The starting design is a 75-residue helical minibinder that lays its second and third helices, plus a trailing loop, against the protein component of ribonuclease P.

Target: MSQKTIQKLTKRAQFLFMRQGARAGRGVVLVEARRRDEAGPIGLGLTASKKVGNAVTRNRARRRLREAARQLLPDHGLAGVDYVLVARQSTPEADWTALLDDLKNALIRLRAELETGAAARPQRAPSLNKRETPTESD

Starting binder: SEEELEAFAESVRKEFEAKNPDDAFDFYLDVISEISELGEKADPELAAFYSLQYDAVRDIAEEVLGESPDFELDD

Helix 2 sets F25, Y28, L29 and I32 on a largely nonpolar surface that includes the target's F15, L16, L30 and V86. Around them, acidic side chains pair with target lysines and arginines. Helix 3 covers target R19 and R23, while the tail runs past target K11 and R12. All structures and outcomes here are computed, not measured. Each candidate is made from the best design so far, called the parent, and replacements always refer to the binder.

In silico, E2D/F71L should leave affinity about where it is. Binder position 2 has no lasting contact either way. The binder's F71 rests on target R12, whereas leucine only grazes target T10, and binder L52 picks up a contact with target R124. The ring seems dispensable, but the parent stays.

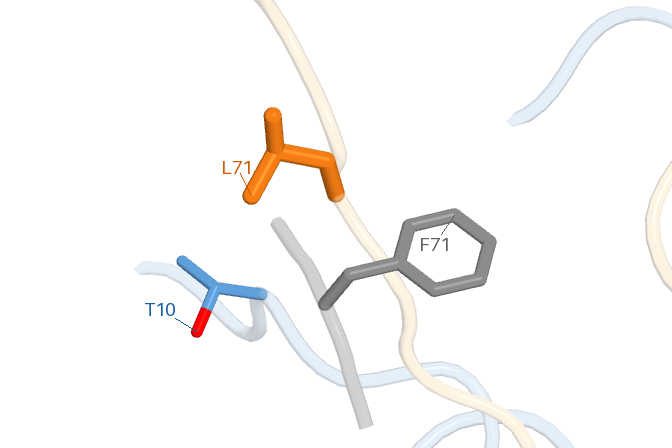
F71L near target T10, with the old side chain in gray, the new one in orange and target residues in blue. The close-ups each come from a single predicted structure, whose polar contacts are dashed; a bond that most other predictions lack is treated as absent in the text.

Following L29Q/E34R, predicted binding falls sharply. In the parent, L29 sits against target T47, S49 and V86, and E34 forms a salt bridge with target K51. The candidate cannot be placed reliably. Burying a polar amide and facing a lysine with a positive charge are both possible causes.

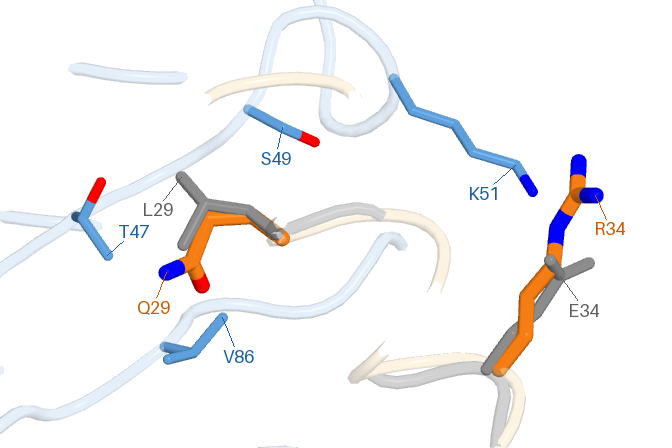
L29Q/E34R overlaid on the parent's pose, with target T47, S49, K51 and V86.

With L29K/E62D in place, the binder is expected to bind far worse, and no dependable complex emerges. Lysine would bring charge into leucine's snug site, while aspartate shortens the side chain that reaches target F17 and R19. Both polar substitutes for L29 accompany large losses, suggesting a need for hydrophobicity, though neither is tested alone.

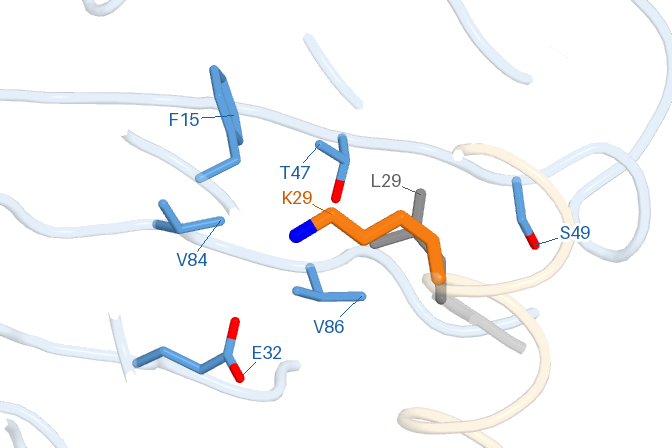
L29K among target F15, T47, S49 and V86.

By calculation, P21I/R58F should lower affinity greatly. The parent's P21 only brushes target R12, but its R58 hydrogen-bonds to the backbone of target M18 and pairs with target E32. Phenylalanine can do neither, although with the new pose uncertain, its rigid bulk or the loss of proline could equally be responsible.

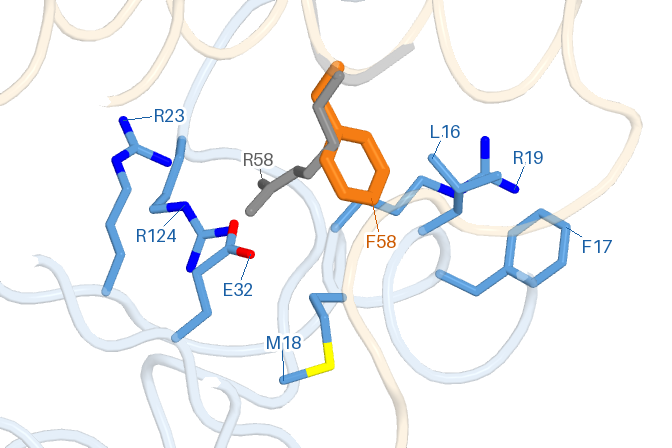
R58F overlaid on the parent's pose, near target M18, R19, R23 and E32.

After D30E/E37Y, modelled binding is much reduced, with no clear binding arrangement. Binder D30 originally hydrogen-bonds to target S49, and binder E37 lies against target R88. An extra methylene may misplace that hydrogen bond, or the tyrosine ring may fit poorly.

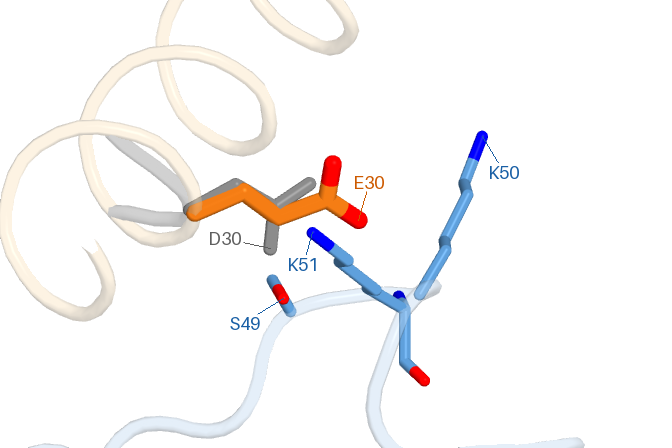
D30E overlaid on the parent's pose, beside target S49, K50 and K51.

Carrying S36Q/D55Q, the binder is predicted to bind far more weakly. The parent's small S36 tucks against target L30 and hydrogen-bonds to target R88, while its D55 pairs with target R23. The new contacts are unresolved, but glutamine could crowd the first site and removes the charge from the second.

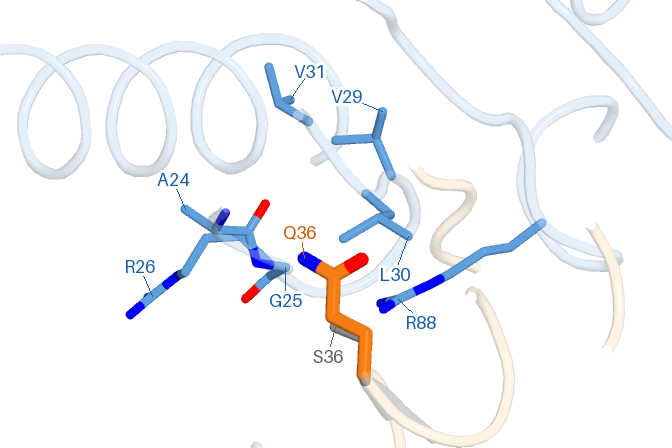
S36Q overlaid on the parent's pose, near target G25, L30 and R88.

In silico, E6Y/E37W should cut affinity severely, and the binder's placement becomes uncertain. Binder E6 has no regular partner in the parent, so suspicion falls on another aromatic ring beside target R88, though the pair cannot be separated.

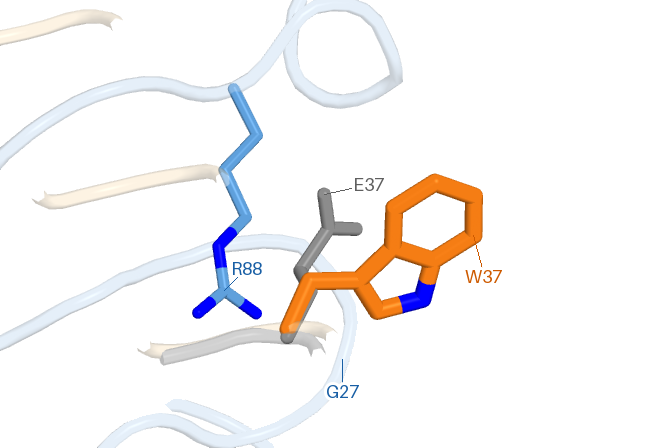
E37W overlaid on the parent's pose, with target G27 and R88.

Following D26S/L73T, computed binding drops steeply. The parent's D26 nestles against target S49 and hydrogen-bonds to the backbone of target K50. Its L73 touches target F15 and makes a backbone hydrogen bond with target T10. Smaller side chains might loosen either anchor, but there is no trustworthy pose to show which.

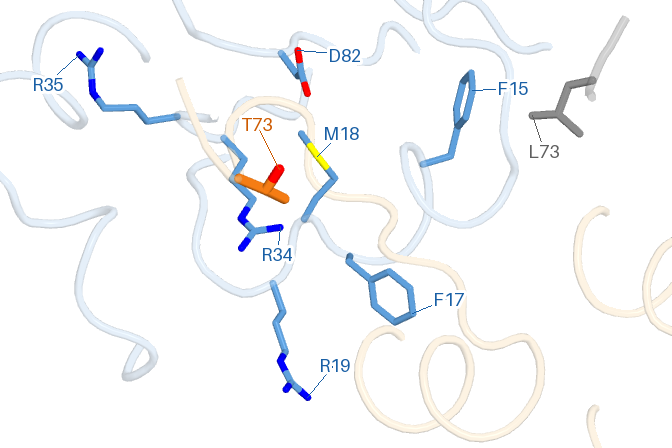
L73T overlaid on the parent's pose, with target residues including F15, F17 and M18.

With A9H/P69N in place, the binder is expected to bind about the same. Binder position 9 makes no stable contact before or after, and asparagine gives up only proline's faint touch on target R12. Binder L65 also leaves target L16, at no evident cost. The parent is kept.

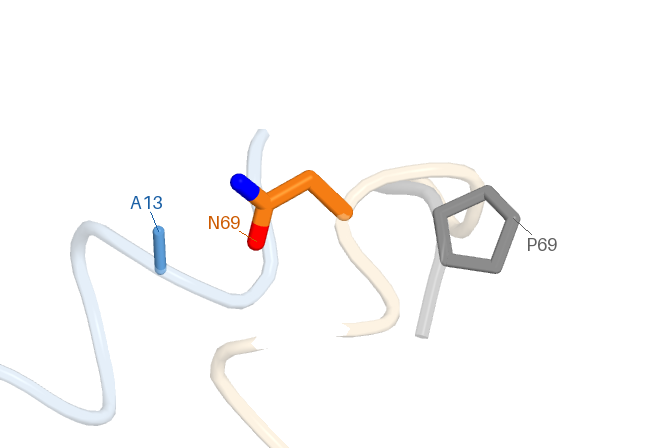
P69N near target A13.

In the model, P21L/L52A should make little difference to affinity. Leucine skims target R12 just as proline does, and binder position 52 engages nothing consistently. Both sites look tolerant, and neither replacement is retained.

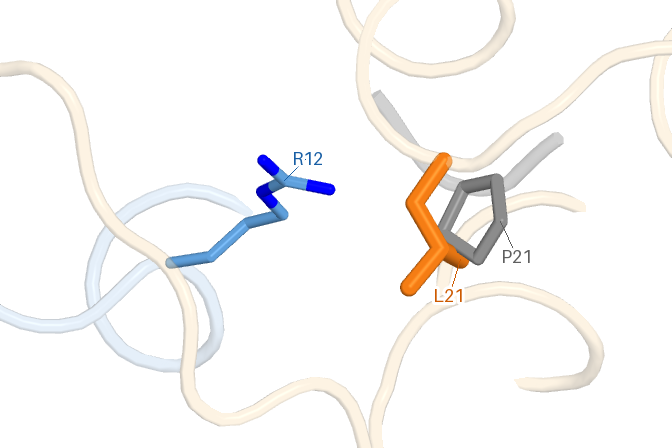
P21L beside target R12.

After S33V/E67D, predicted binding is enhanced. The parent's S33 makes only glancing contact with target L30, V86, A87 and R88, whereas valine settles against R88. Binder position 67 stays off the interface, so better filling by the branched, nonpolar valine is the likelier cause. The gain comes even as binder E34 loses its salt bridge to target K51. This candidate becomes the parent.

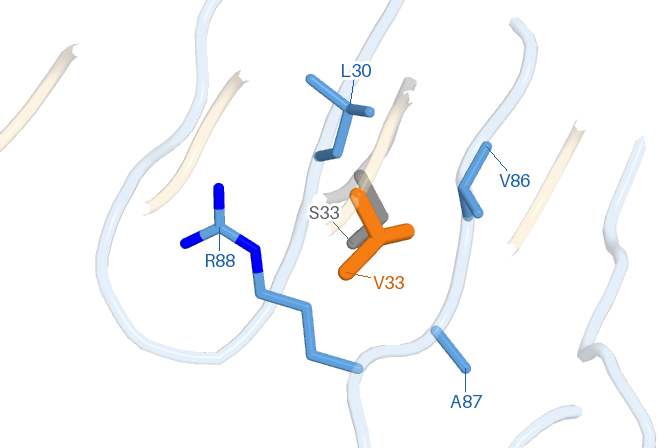
S33V among target L30, V86, A87 and R88.

With R58A/E62I added, the binder is expected to bind better. Alanine surrenders arginine's bonds to target M18 and E32 and rests on target R19, but it also removes a positive charge close to target R23. Isoleucine trades a salt bridge with target R19 for packing against target L16, F17 and R19, while binder D55 gains a salt bridge to that arginine.

Less repulsion and more hydrophobic contact could both contribute. Evidently the binder can do without R58, so its lost bonds alone are unlikely to explain the P21I/R58F result. Both replacements join the parent.

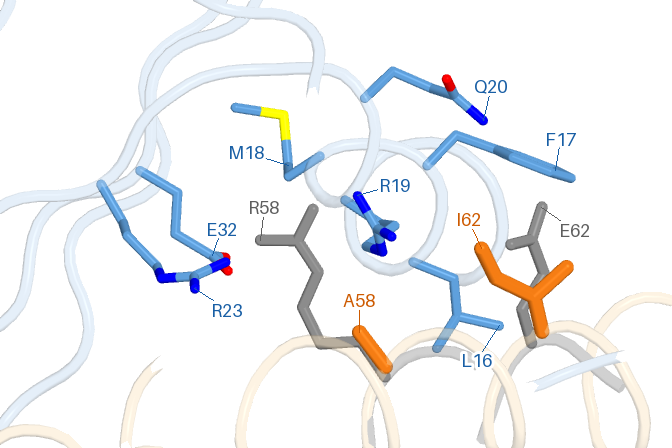
R58A/E62I with target L16, F17, M18, R19, R23 and E32.

In silico, E2A/D59E should lower affinity. Binder E2 has only a fleeting touch on target R124 to lose. Binder D59, however, forms a salt bridge with target R19 that the longer glutamate fails to keep, and binder D55 lets go of R19 too. The right reach seems to matter here as well as the right charge.

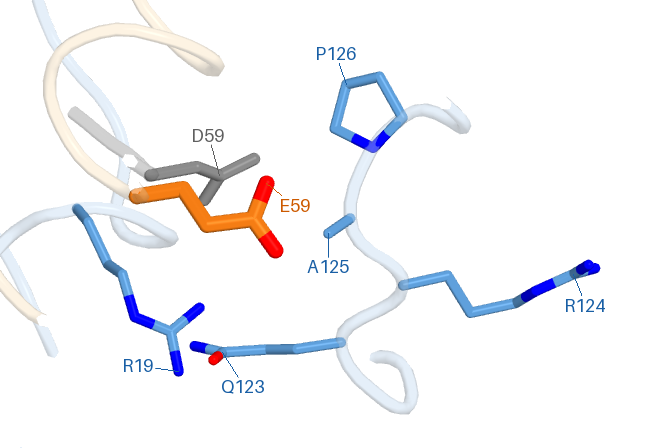
D59E near target R19, A125 and P126.

Following E37D/D70N, modelled binding is reduced. The parent's E37 both lies along target R88 and pairs with its charge, while aspartate hardly reaches it. In the tail, asparagine exchanges D70's contact with target K11 for a slight brush with target R12. Either loss could account for the result.

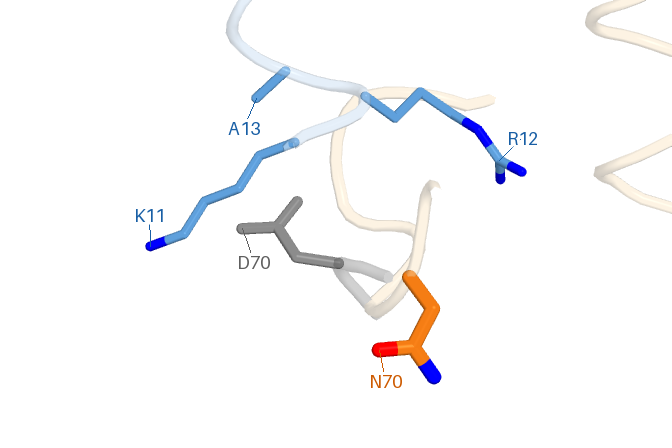
D70N beside target K11, R12 and A13.

Carrying D30Q/Y54Q, the binder is predicted to bind worse. Binder Q30 still leans on target K51 but lacks the hydrogen bond to target S49. Binder Q54 hydrogen-bonds to target R23, yet loses tyrosine's packing on target L30 and its hydrogen bond to target E32. A flexible amide may be a poor substitute for a ring that does both jobs.

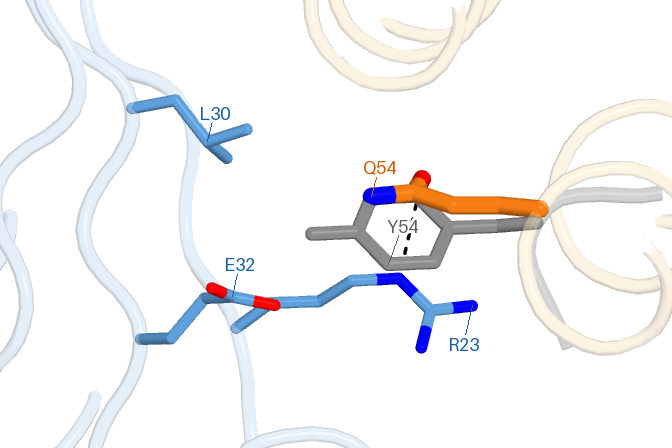
Y54Q with target R23, L30 and E32.

By calculation, E2D/L52A should not appreciably alter affinity. Only binder E2's marginal contact with target R124 disappears, and binder position 52 has no lasting partner either way. The parent stands.

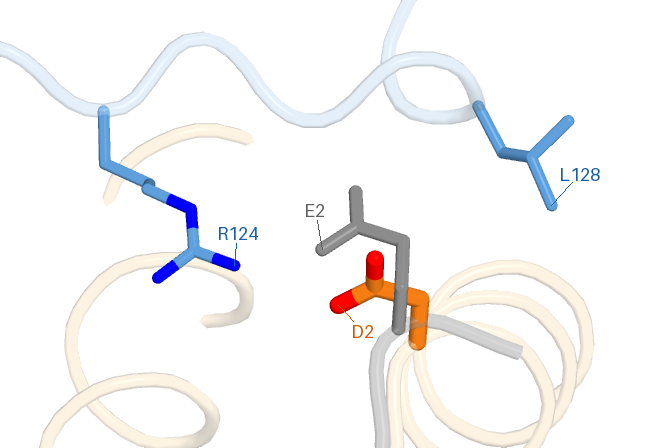
E2D with target R124 and L128.

After E37A/L73A, predicted binding is essentially unaltered, and the parent is retained. Binder A37 all but loses target R88, while binder A73 keeps target F15 and gains packing and a backbone hydrogen bond with target T10. Either the salt bridge at 37 is dispensable or the closer tail offsets its loss.

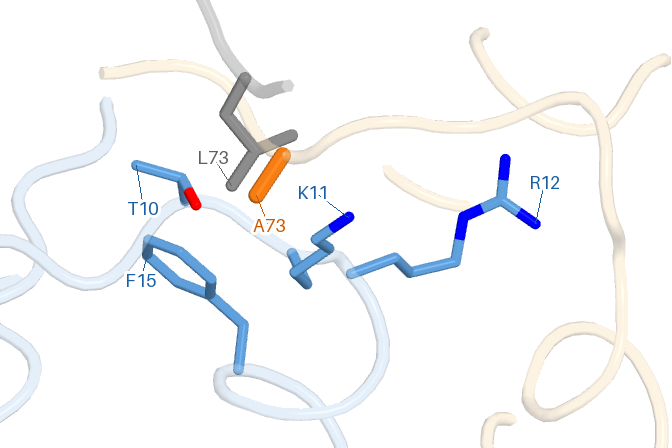
L73A among target T10, K11, R12 and F15.

With E37D/L73Y in place, the binder is expected to bind far worse. This time aspartate keeps the salt bridge to target R88, though not the packing. Tyrosine leaves target F15 and merely grazes target R62. Since the other E37D candidate suffers less and alanine is tolerated at 73, an oversized ring in the tail is a reasonable suspect.

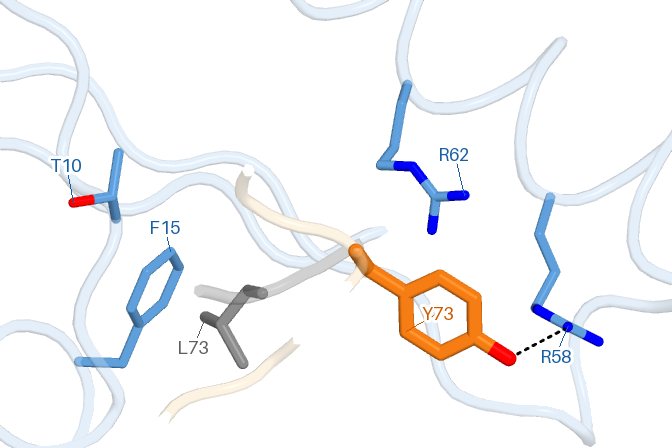
L73Y with target T10, F15, R58 and R62.

The best design overall is therefore S33V/R58A/E62I/E67D. It is predicted to bind far better than the start, with a confidently modelled interface.

Final binder: SEEELEAFAESVRKEFEAKNPDDAFDFYLDVIVEISELGEKADPELAAFYSLQYDAVADIAIEVLGDSPDFELDD

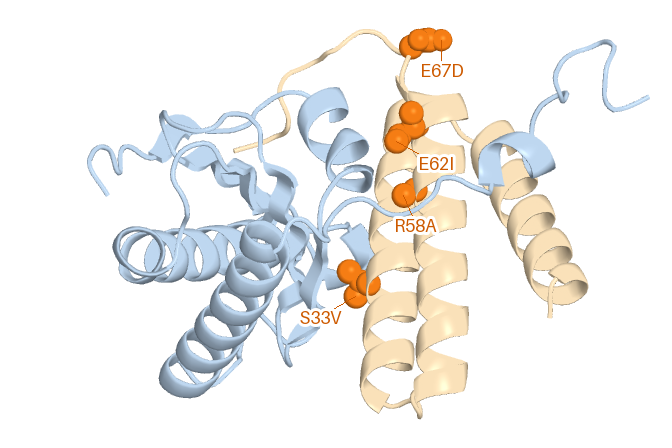
The final complex, with the target in pale blue, the binder in pale orange and the side chains of S33V/R58A/E62I/E67D as orange spheres.

For this target, the predictions favor a nonpolar center bordered by acids. On the binder, F25, Y28, L29 and I32 form that center, extended by valine at 33 against target V86 and R88 and isoleucine at 62 against target L16 and F17. The favored binder also keeps small residues at 36 and 58, and a tyrosine at 54 that both packs and hydrogen-bonds. Its aspartates at 26 and 30 meet the target's S49 to K51 stretch, and those at 55 and 59 hold target R19, with D55 also reaching target R23.

The replacements all come in pairs, so warnings about single binder positions remain inferences. They point away from polar residues at 29, from aromatic rings at 37, 58 and 73, and from lengthening or neutralizing well-placed aspartates. Binder positions 2, 9, 52 and 69 appear to offer little to gain. Compact hydrophobic side chains at the edge of the existing core look more promising, even at the price of a salt bridge.